The starting design is a 75-residue minibinder set against an anti-sigma factor antagonist from Solirubrobacter. Every structure here is a computer model, and every effect on binding is a prediction that has not been measured.

Target sequence: MTPGLEVHVTREAGVATARVVGEVDLLTSVALNRELEIVLEGEPDWLRLDLREVIFMDTSGVAVLIKARRRALEAGCRFSVKSASPAIQRLLEITGLASLLGE

Starting binder sequence: VEEEEEEEDAEVFEELLEELEEEAEEEEKNSEKKRYFSYFLSVAKNIVREFPFNKEELSLLYEFLRSIFRRIISA

The predicted pose of the binder on its target:
């Protein structure tokens, strides 16, 4: 368990939802990356991220999202962000991940 | 196969980050803002050394850093 970050995964009917809580920084991003890799190994049809409770994300967090997108595409898995705070929404827009929002 | 190309791309990316850091030092006198921006650059440098990103992914990371630069330094 990494202090400052929690990832809660639920799986229903081929949809895996990862609810992320806390801060994503250089240390916690390792745990986030690991959790998403594990979820994708389960071969869901759709991986949804819930980022409403993410209060901070730096470059490492962006990098994890970019990698997860590539891994999901390679696995034939739909990848989207269910919701996010306004600050994180803007960050997604900047990184070219805005098309994932609003699902 | 493509591993050498990704390593070369990471080196180019790091050079771009150094140029961006130099721009920040020239444009901003506030040391707190410069240090905050340098944190994002430092994290980016560590990440690309540890994990290979392709060209598209590096471009996305650079655009992110460019946007942060504009908000903190060039605003």
């Amino acid at each position: 368990m990494t202090p400052g970050l929690e990832v809660h995964v639920t799986r229903e009917a081929g949809v895996a939802t990862a609810r992320v809580v806390g801060e994503v920084d250089l240390l916690t991003s390792v745990a986030l990356n690991r959790e998403l890799e594990i979820v994708l190994e389960g071969e869901p049809d759709w991986l949804r991220l819930d980022l409403r409770e993410v209060i901070f994300m730096d470059t490492s967090g962006v990098a994890v999202l970019i990698k997860a997108r590539r891994r999901a595409l390679e696995a034939g898995c739909r990848f989207s962000v269910k919701s996010a705070s306004p600050a994180i929404q803007r960050l997604l827009e900047i990184t070219g991940l805005a098309s994932l929002l609003g699902e | 196969v493509e591993e050498e190309e990704e390593e070369e791309d990471a080196e180019v990316f790091e050079e771009l980050l150094e140029e961006l850091e130099e721009e920040a030092e020239e444009e901003e006198k506030n040391s707190e803002k410069k240090r905050y921006f340098s944190y994002f650059l430092s994290v980016a440098k560590n990440i690309v050394r540890e994990f290979p990103f392709n060209k598209e992914e590096l471009s996305l990371l650079y655009e992110f850093l460019r946007s942060i630069f504009r908000r903190i330094i060039s605003a």

The binder meets the target with its second and third helices and the loop between them. On helix 2, Y39 hydrogen-bonds to the target's D58, F40 lies against the same aspartate, and V43 and I47 cover the target's T59 and S60. In the loop, F51 and F53 rest against the target's K67, with F53 also reaching A63.

On helix 3, E57 forms a salt bridge with the target's R70, while L60 and L61 lean on the target's I66. The binder's F64 sits among the target's T59, V62, L91, I94 and T95. Further along, the binder's S67 meets the target's I94, and its R71 lies near a like charge, the target's R90.

Each variant is built on the best design so far, called the parent sequence, and compared with it. Edits always refer to binder residues.

## Position 40 on helix 2

With F40Q, the binder is predicted to bind more tightly. The phenylalanine lay against the target's D58 and hydrogen-bonded to T59 only through its own backbone. Glutamine forms hydrogen bonds with both the backbone and the side chain of T59. An amide probably suits this polar spot better than a ring that has no donor or acceptor to offer. Elsewhere, the binder's R71 comes into contact with the target's I94. F40Q enters the parent sequence.

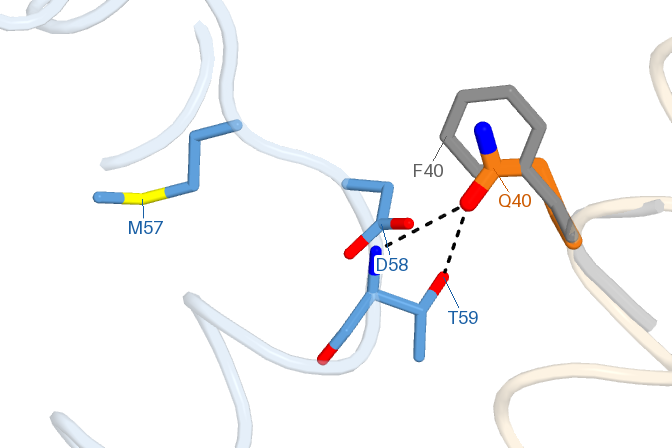
F40Q beside the target's M57, D58 and T59, with the old side chain in gray, the new one in orange and target residues in blue. The close-ups each come from a single predicted structure, whose polar contacts are dashed; a bond that most other predictions lack is treated as absent in the text.

## Positions 39 and 40

Y39L + Q40N is predicted to bind far more weakly, and the model cannot place this variant reliably. In the parent sequence, Y39 hydrogen-bonds to the target's D58 and Q40 to T59. Leucine has no hydroxyl, and asparagine holds its amide one carbon closer to the backbone, so both interactions could suffer. Either edit might be responsible, and neither is kept.

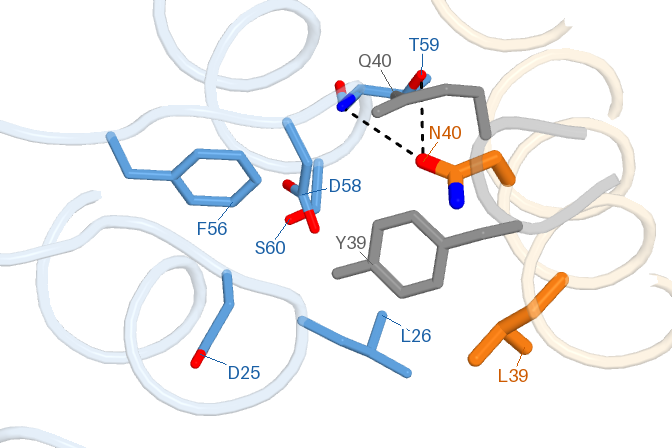
Y39L + Q40N near the target's D25, L26, F56, D58, T59 and S60.

## The amino terminus

V1S yields a variant predicted to bind more tightly. Neither valine nor serine at this position has a lasting contact with the target. The binder's F51 does gain a contact with the target's V64, but nothing clearly links that to the edit, so the improvement is unexplained. V1S is carried forward.

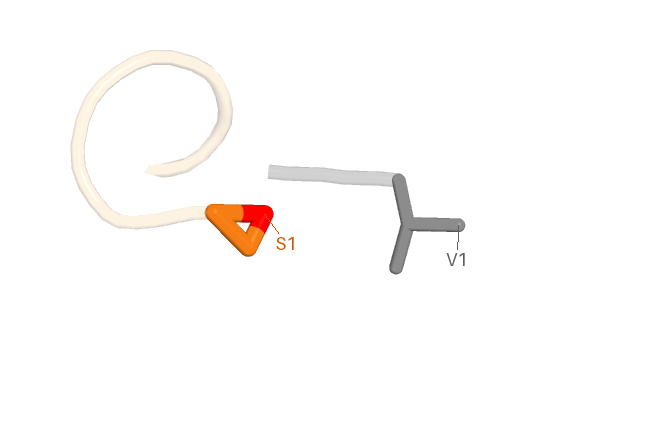
V1S, with the old binder laid onto the new pose and no target residue close enough to draw.

## Positions 51 and 67

Tighter binding is predicted for F51L + S67N. In the loop, F51 lay against the target's N33 and V64, whereas leucine touches N33 and K67. On helix 3, S67 only grazed the target's I94, while asparagine rests against it and hydrogen-bonds to its backbone.

The longer polar side chain plausibly reaches a backbone group that serine could not, and leucine keeps the loop position hydrophobic. Because the edits arrive together, their shares of the gain are unknown. Both join the parent sequence.

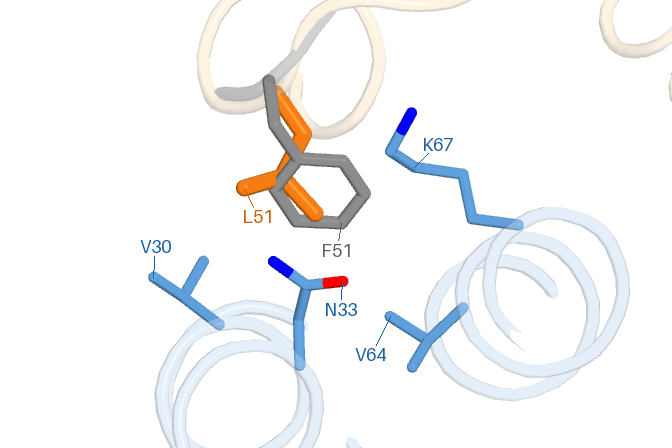
F51L with the target's V30, N33, V64 and K67.

## Position 47 on helix 2

The I47V variant is predicted to bind more weakly. Valine touches the same target residues as isoleucine, namely L26, S60 and A63. It is smaller by one carbon, however, and probably fills the space between them less completely. A side chain can keep all its neighbors and still fit them less well. I47 stays.

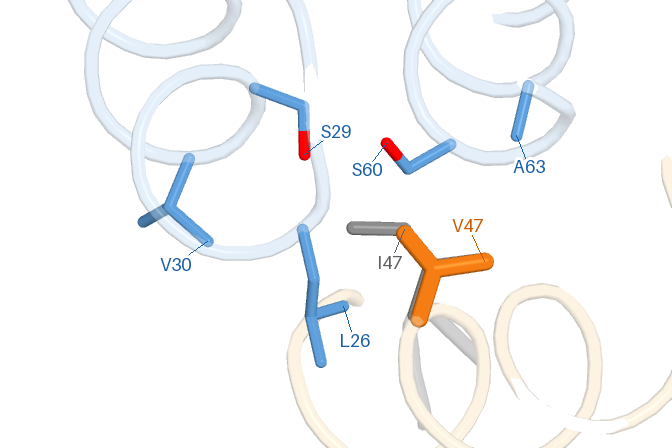
I47V among the target's L26, S29, V30, S60 and A63.

## Position 54 in the loop

N54S leaves predicted binding essentially unchanged. Asparagine and serine each just brush the target's R70. Exchanging one small polar residue for another at the rim of the interface seems to matter little, and the parent sequence keeps N54.

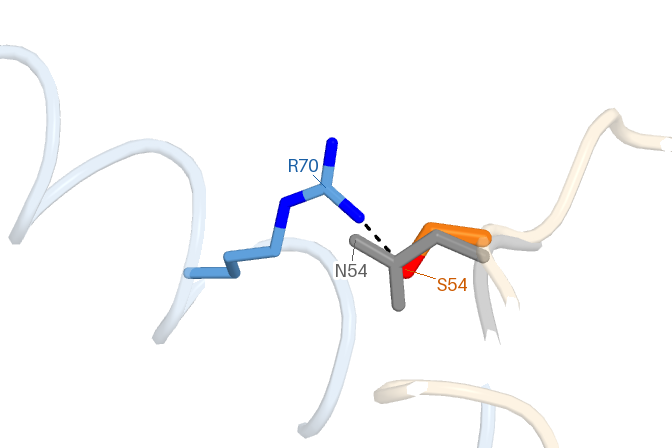
N54S next to the target's R70.

## Positions 53 and 60

For F53V + L60I, the prediction is much weaker binding, with no dependable placement on the target. F53 had covered the target's A63 and K67, and L60 had leaned on I66. Valine removes most of the ring's bulk, while isoleucine moves a branch next to the backbone, where helices accommodate it less readily. Either could disturb the hydrophobic fit, and both edits are dropped.

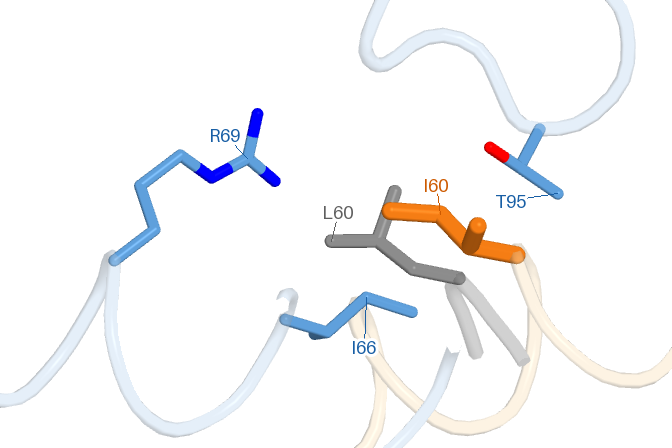
L60I near the target's I66, R69 and T95.

## Position 53 alone

F53W is predicted to bind far more weakly. Tryptophan keeps the contacts with the target's A63 and K67 and adds one with I66, but the binder's I47 loses touch with the target's S60. The larger ring may crowd the site and push the neighboring helix out of place. Touching more of the target is no guarantee of a better fit, and F53 remains.

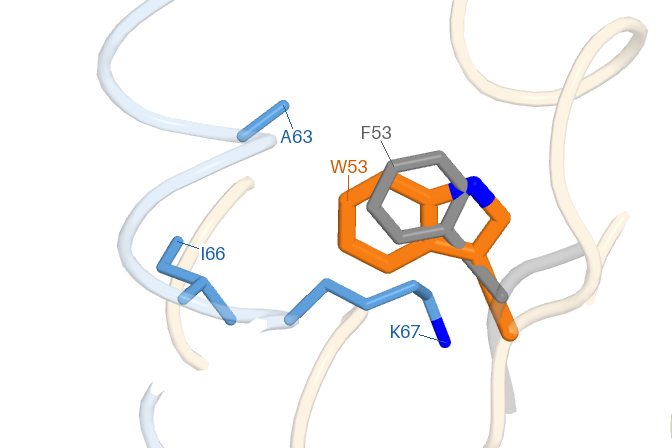
F53W against the target's A63, I66 and K67.

## Position 51 in the loop

With L51P, predicted binding becomes much weaker. Leucine touched the target's N33 and K67, but proline reaches only K67.

The effects spread beyond the loop. The binder's Y39 and V43 no longer nestle against the target's D58, and its N46 leaves the target's L26. New contacts join the binder's V43 to the target's L26 and its F53 to I66, and the backbone of its P52 hydrogen-bonds to the target's R70. Proline restricts the backbone, and a second one beside P52 may reshape the loop enough to shift helix 2. The edit is rejected.

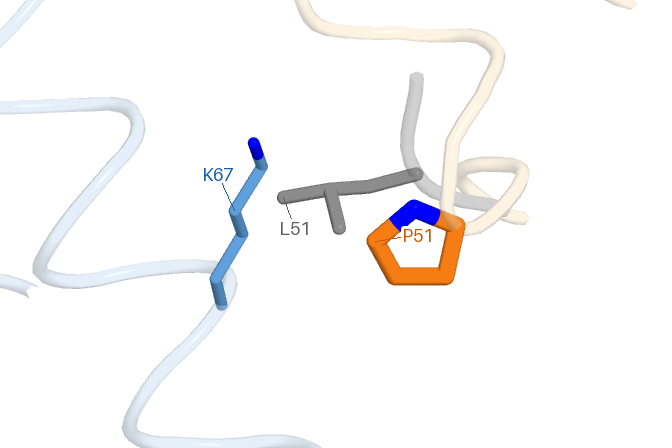
L51P beside the target's K67, with the old binder laid onto the new pose.

## Position 52 in the loop

P52Q gives weaker predicted binding. Both proline and glutamine hydrogen-bond to the target's K67 through their backbone, so the contacts do not account for the loss. One possibility is that proline holds the loop in a useful shape at this position, which the more flexible glutamine does less well. P52 is retained.

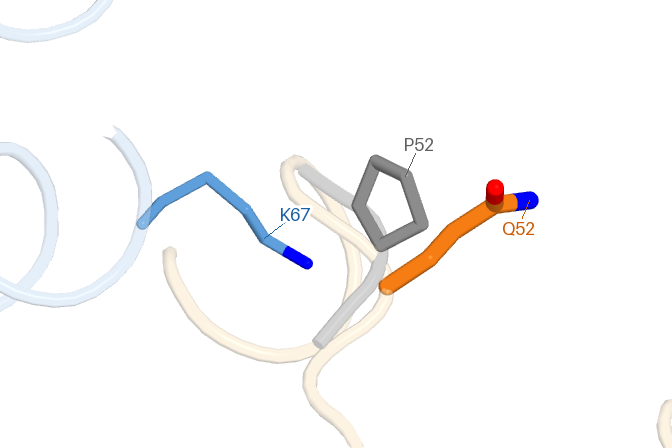
P52Q next to the target's K67.

## Positions 43 and 61

The variant V43P + L61I is predicted to bind about as tightly as the parent sequence. Proline keeps valine's contacts with the target's D58 and S60 but loses T59. Isoleucine keeps only A63 of the target residues that L61 touched, giving up T59 and I66.

Nearby, the binder's Y39 lets go of the target's D58, and Q40 loses its hydrogen bond to the backbone of T59. In exchange, the backbones of the binder's Q40 and A44 hydrogen-bond to T59, and A44 settles against it. These gains and losses may roughly cancel. Neither edit is adopted.

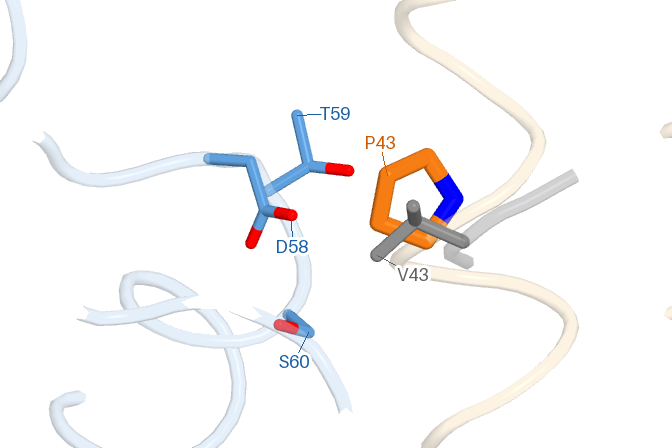
V43P with the target's D58, T59 and S60.

## Positions 39 and 57

Much weaker binding is predicted for Y39R + E57Q, whose position on the target is left uncertain. In the parent sequence, Y39 hydrogen-bonds to the target's D58. E57 lies along the target's I66, K67 and R70, and its salt bridge is now with K67.

Glutamine keeps the shape of glutamate but removes the charge. Arginine could in principle pair with D58, though it lacks tyrosine's rigid ring. The two effects cannot be separated, and the parent sequence stands.

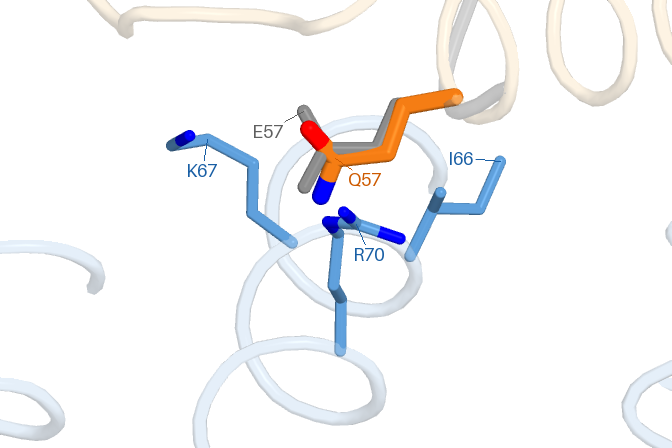
E57Q near the target's I66, K67 and R70, with the variant laid onto the earlier design's pose.

## Positions 51 and 56

L51K + E56R is predicted to bind far more weakly, and no trustworthy model of the complex emerges. L51 had touched the target's N33 and K67, and E56 had formed a salt bridge with the target's R70. Both edits bring positive charge toward a surface that is already positive, and one removes an ion pair. Repulsion is a likely cause, although neither edit is tested alone. Both are discarded.

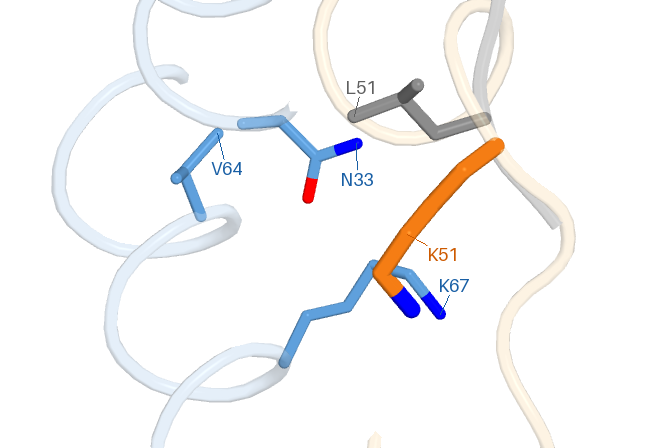
L51K near the target's N33, V64 and K67, with the variant laid onto the earlier design's pose.

## Positions 43 and 65

V43N + L65E weakens predicted binding. Asparagine trades valine's close fit against the target's D58, T59 and S60 for a hydrogen bond to D58. Glutamate hydrogen-bonds to the target's T59, which L65 had touched only lightly, and the binder's L61 loses contact with T59.

Polar groups must shed water to enter an interface, and here the new hydrogen bonds may not repay that cost and the lost packing. The parent sequence keeps V43 and L65.

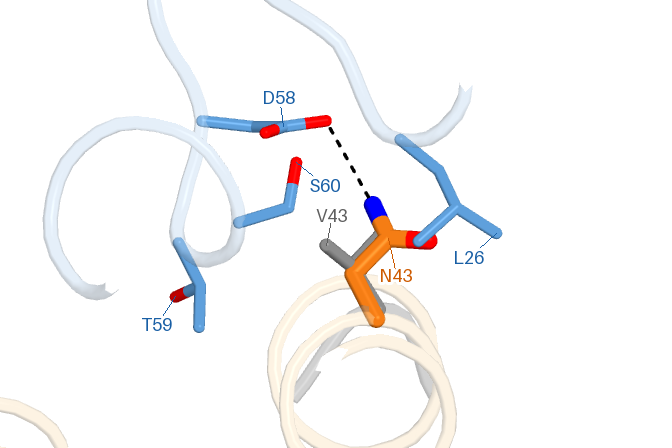
V43N among the target's L26, D58, T59 and S60.

## Positions 46 and 67

With N46E + N67L, the binder is predicted to bind much more weakly. Glutamate lies against the target's L26 as N46 did, but puts a charge beside that hydrophobic side chain. Leucine still touches the target's I94 but cannot make asparagine's hydrogen bond to its backbone.

Losing that bond fits the earlier gain when N67 arrived, although both variants include a second edit. N46 and N67 stay.

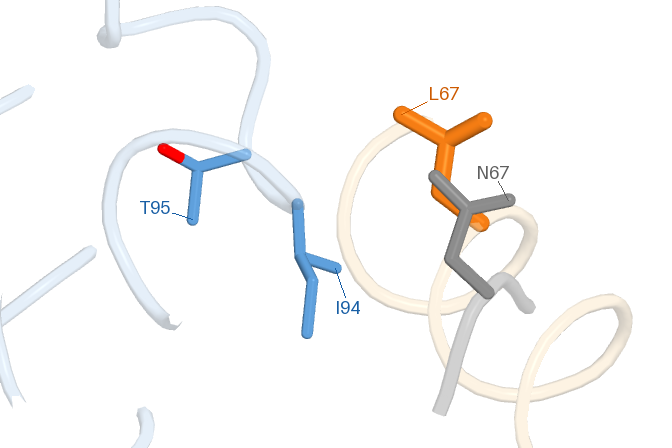
N67L beside the target's I94 and T95.

## Positions 57 and 71

The prediction for E57W + R71M is far weaker binding, and the model settles on no convincing arrangement. Tryptophan removes the salt bridge to the target's K67 and brings a bulky ring to where E57 lay along I66, K67 and R70. Methionine replaces an arginine that touched the target's I94.

Both variants that remove the charge of E57 fare badly, which suggests that it matters, but neither isolates it. These edits are not kept.

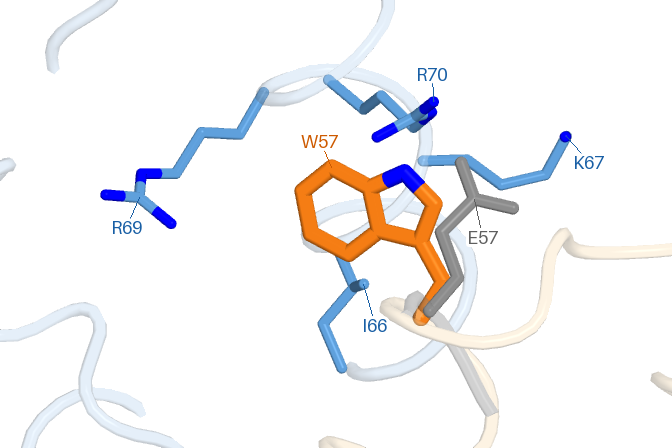
E57W near the target's I66, K67, R69 and R70, with the variant laid onto the earlier design's pose.

## Positions 68 and 71

I68L + R71Y is predicted to bind more tightly. I68 had no consistent contact with the target, whereas leucine lightly touches the target's I94. Tyrosine rests against I94 as arginine did, and the binder's L61 loses its contact with the target's T59.

A ring may cover I94 better, and tyrosine also removes a positive charge that lay near the target's R90 in the starting design. Leucine may help too, so the credit belongs to the pair. Both edits are kept.

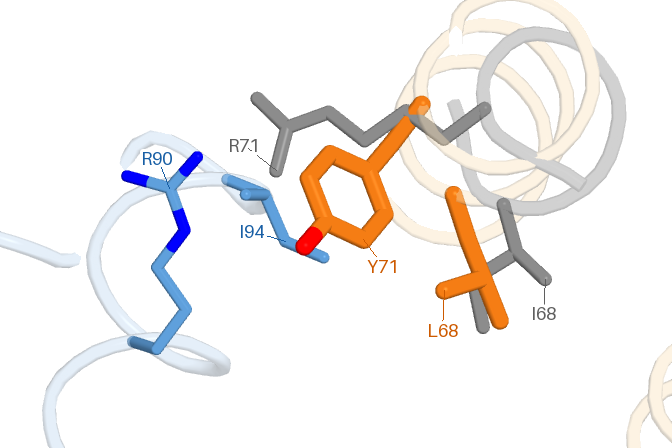
I68L + R71Y with the target's R90 and I94.

## The resulting design

The best design overall carries V1S + F40Q + F51L + S67N + I68L + R71Y. It is predicted to bind far more tightly than the starting design, and its interface is modelled with confidence.

Final binder sequence: SEEEEEEEDAEVFEELLEELEEEAEEEEKNSEKKRYFSYQLSVAKNIVRELPFNKEELSLLYEFLRNLFRYIISA

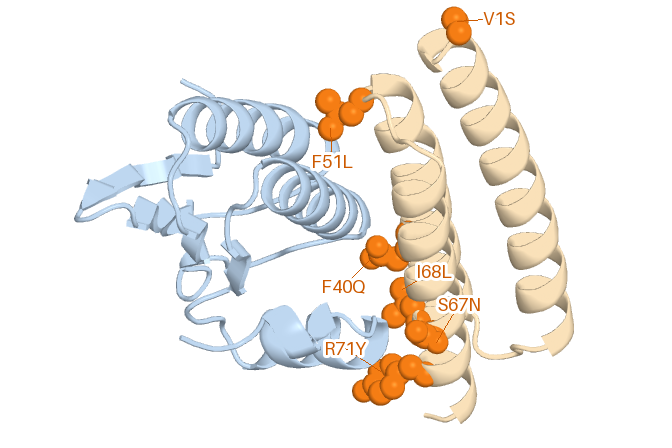
The whole final complex, with the target in pale blue, the binder in pale orange and side chains that differ from the start as orange spheres.

## What this target wants from a binder

The predictions favor a hydrophobic center with closely matched side chains. The binder's I47 fits the target's L26, S60 and A63 better than valine, and F53 suits A63 and K67 better than tryptophan. V43, L60, L61 and F64 complete this center, though F64 is never varied.

At the edges, they favor polar groups that reach specific partners: glutamine at binder position 40 for the target's T59 and, on evidence from paired edits, tyrosine at 39 for D58 and asparagine at 67 for the backbone of I94. Tyrosine at 71, introduced with leucine at 68, covers I94. Facing the target's K67 and R70, the favored design keeps the acidic E56 and E57, with leucine at 51 and proline at 52 in the loop.

The predictions argue against positive charge near the target's K67 and R70, proline at binder position 51, resizing the side chains at 47 and 53, and trading hydrophobic packing for hydrogen bonds at 43 and 65 together.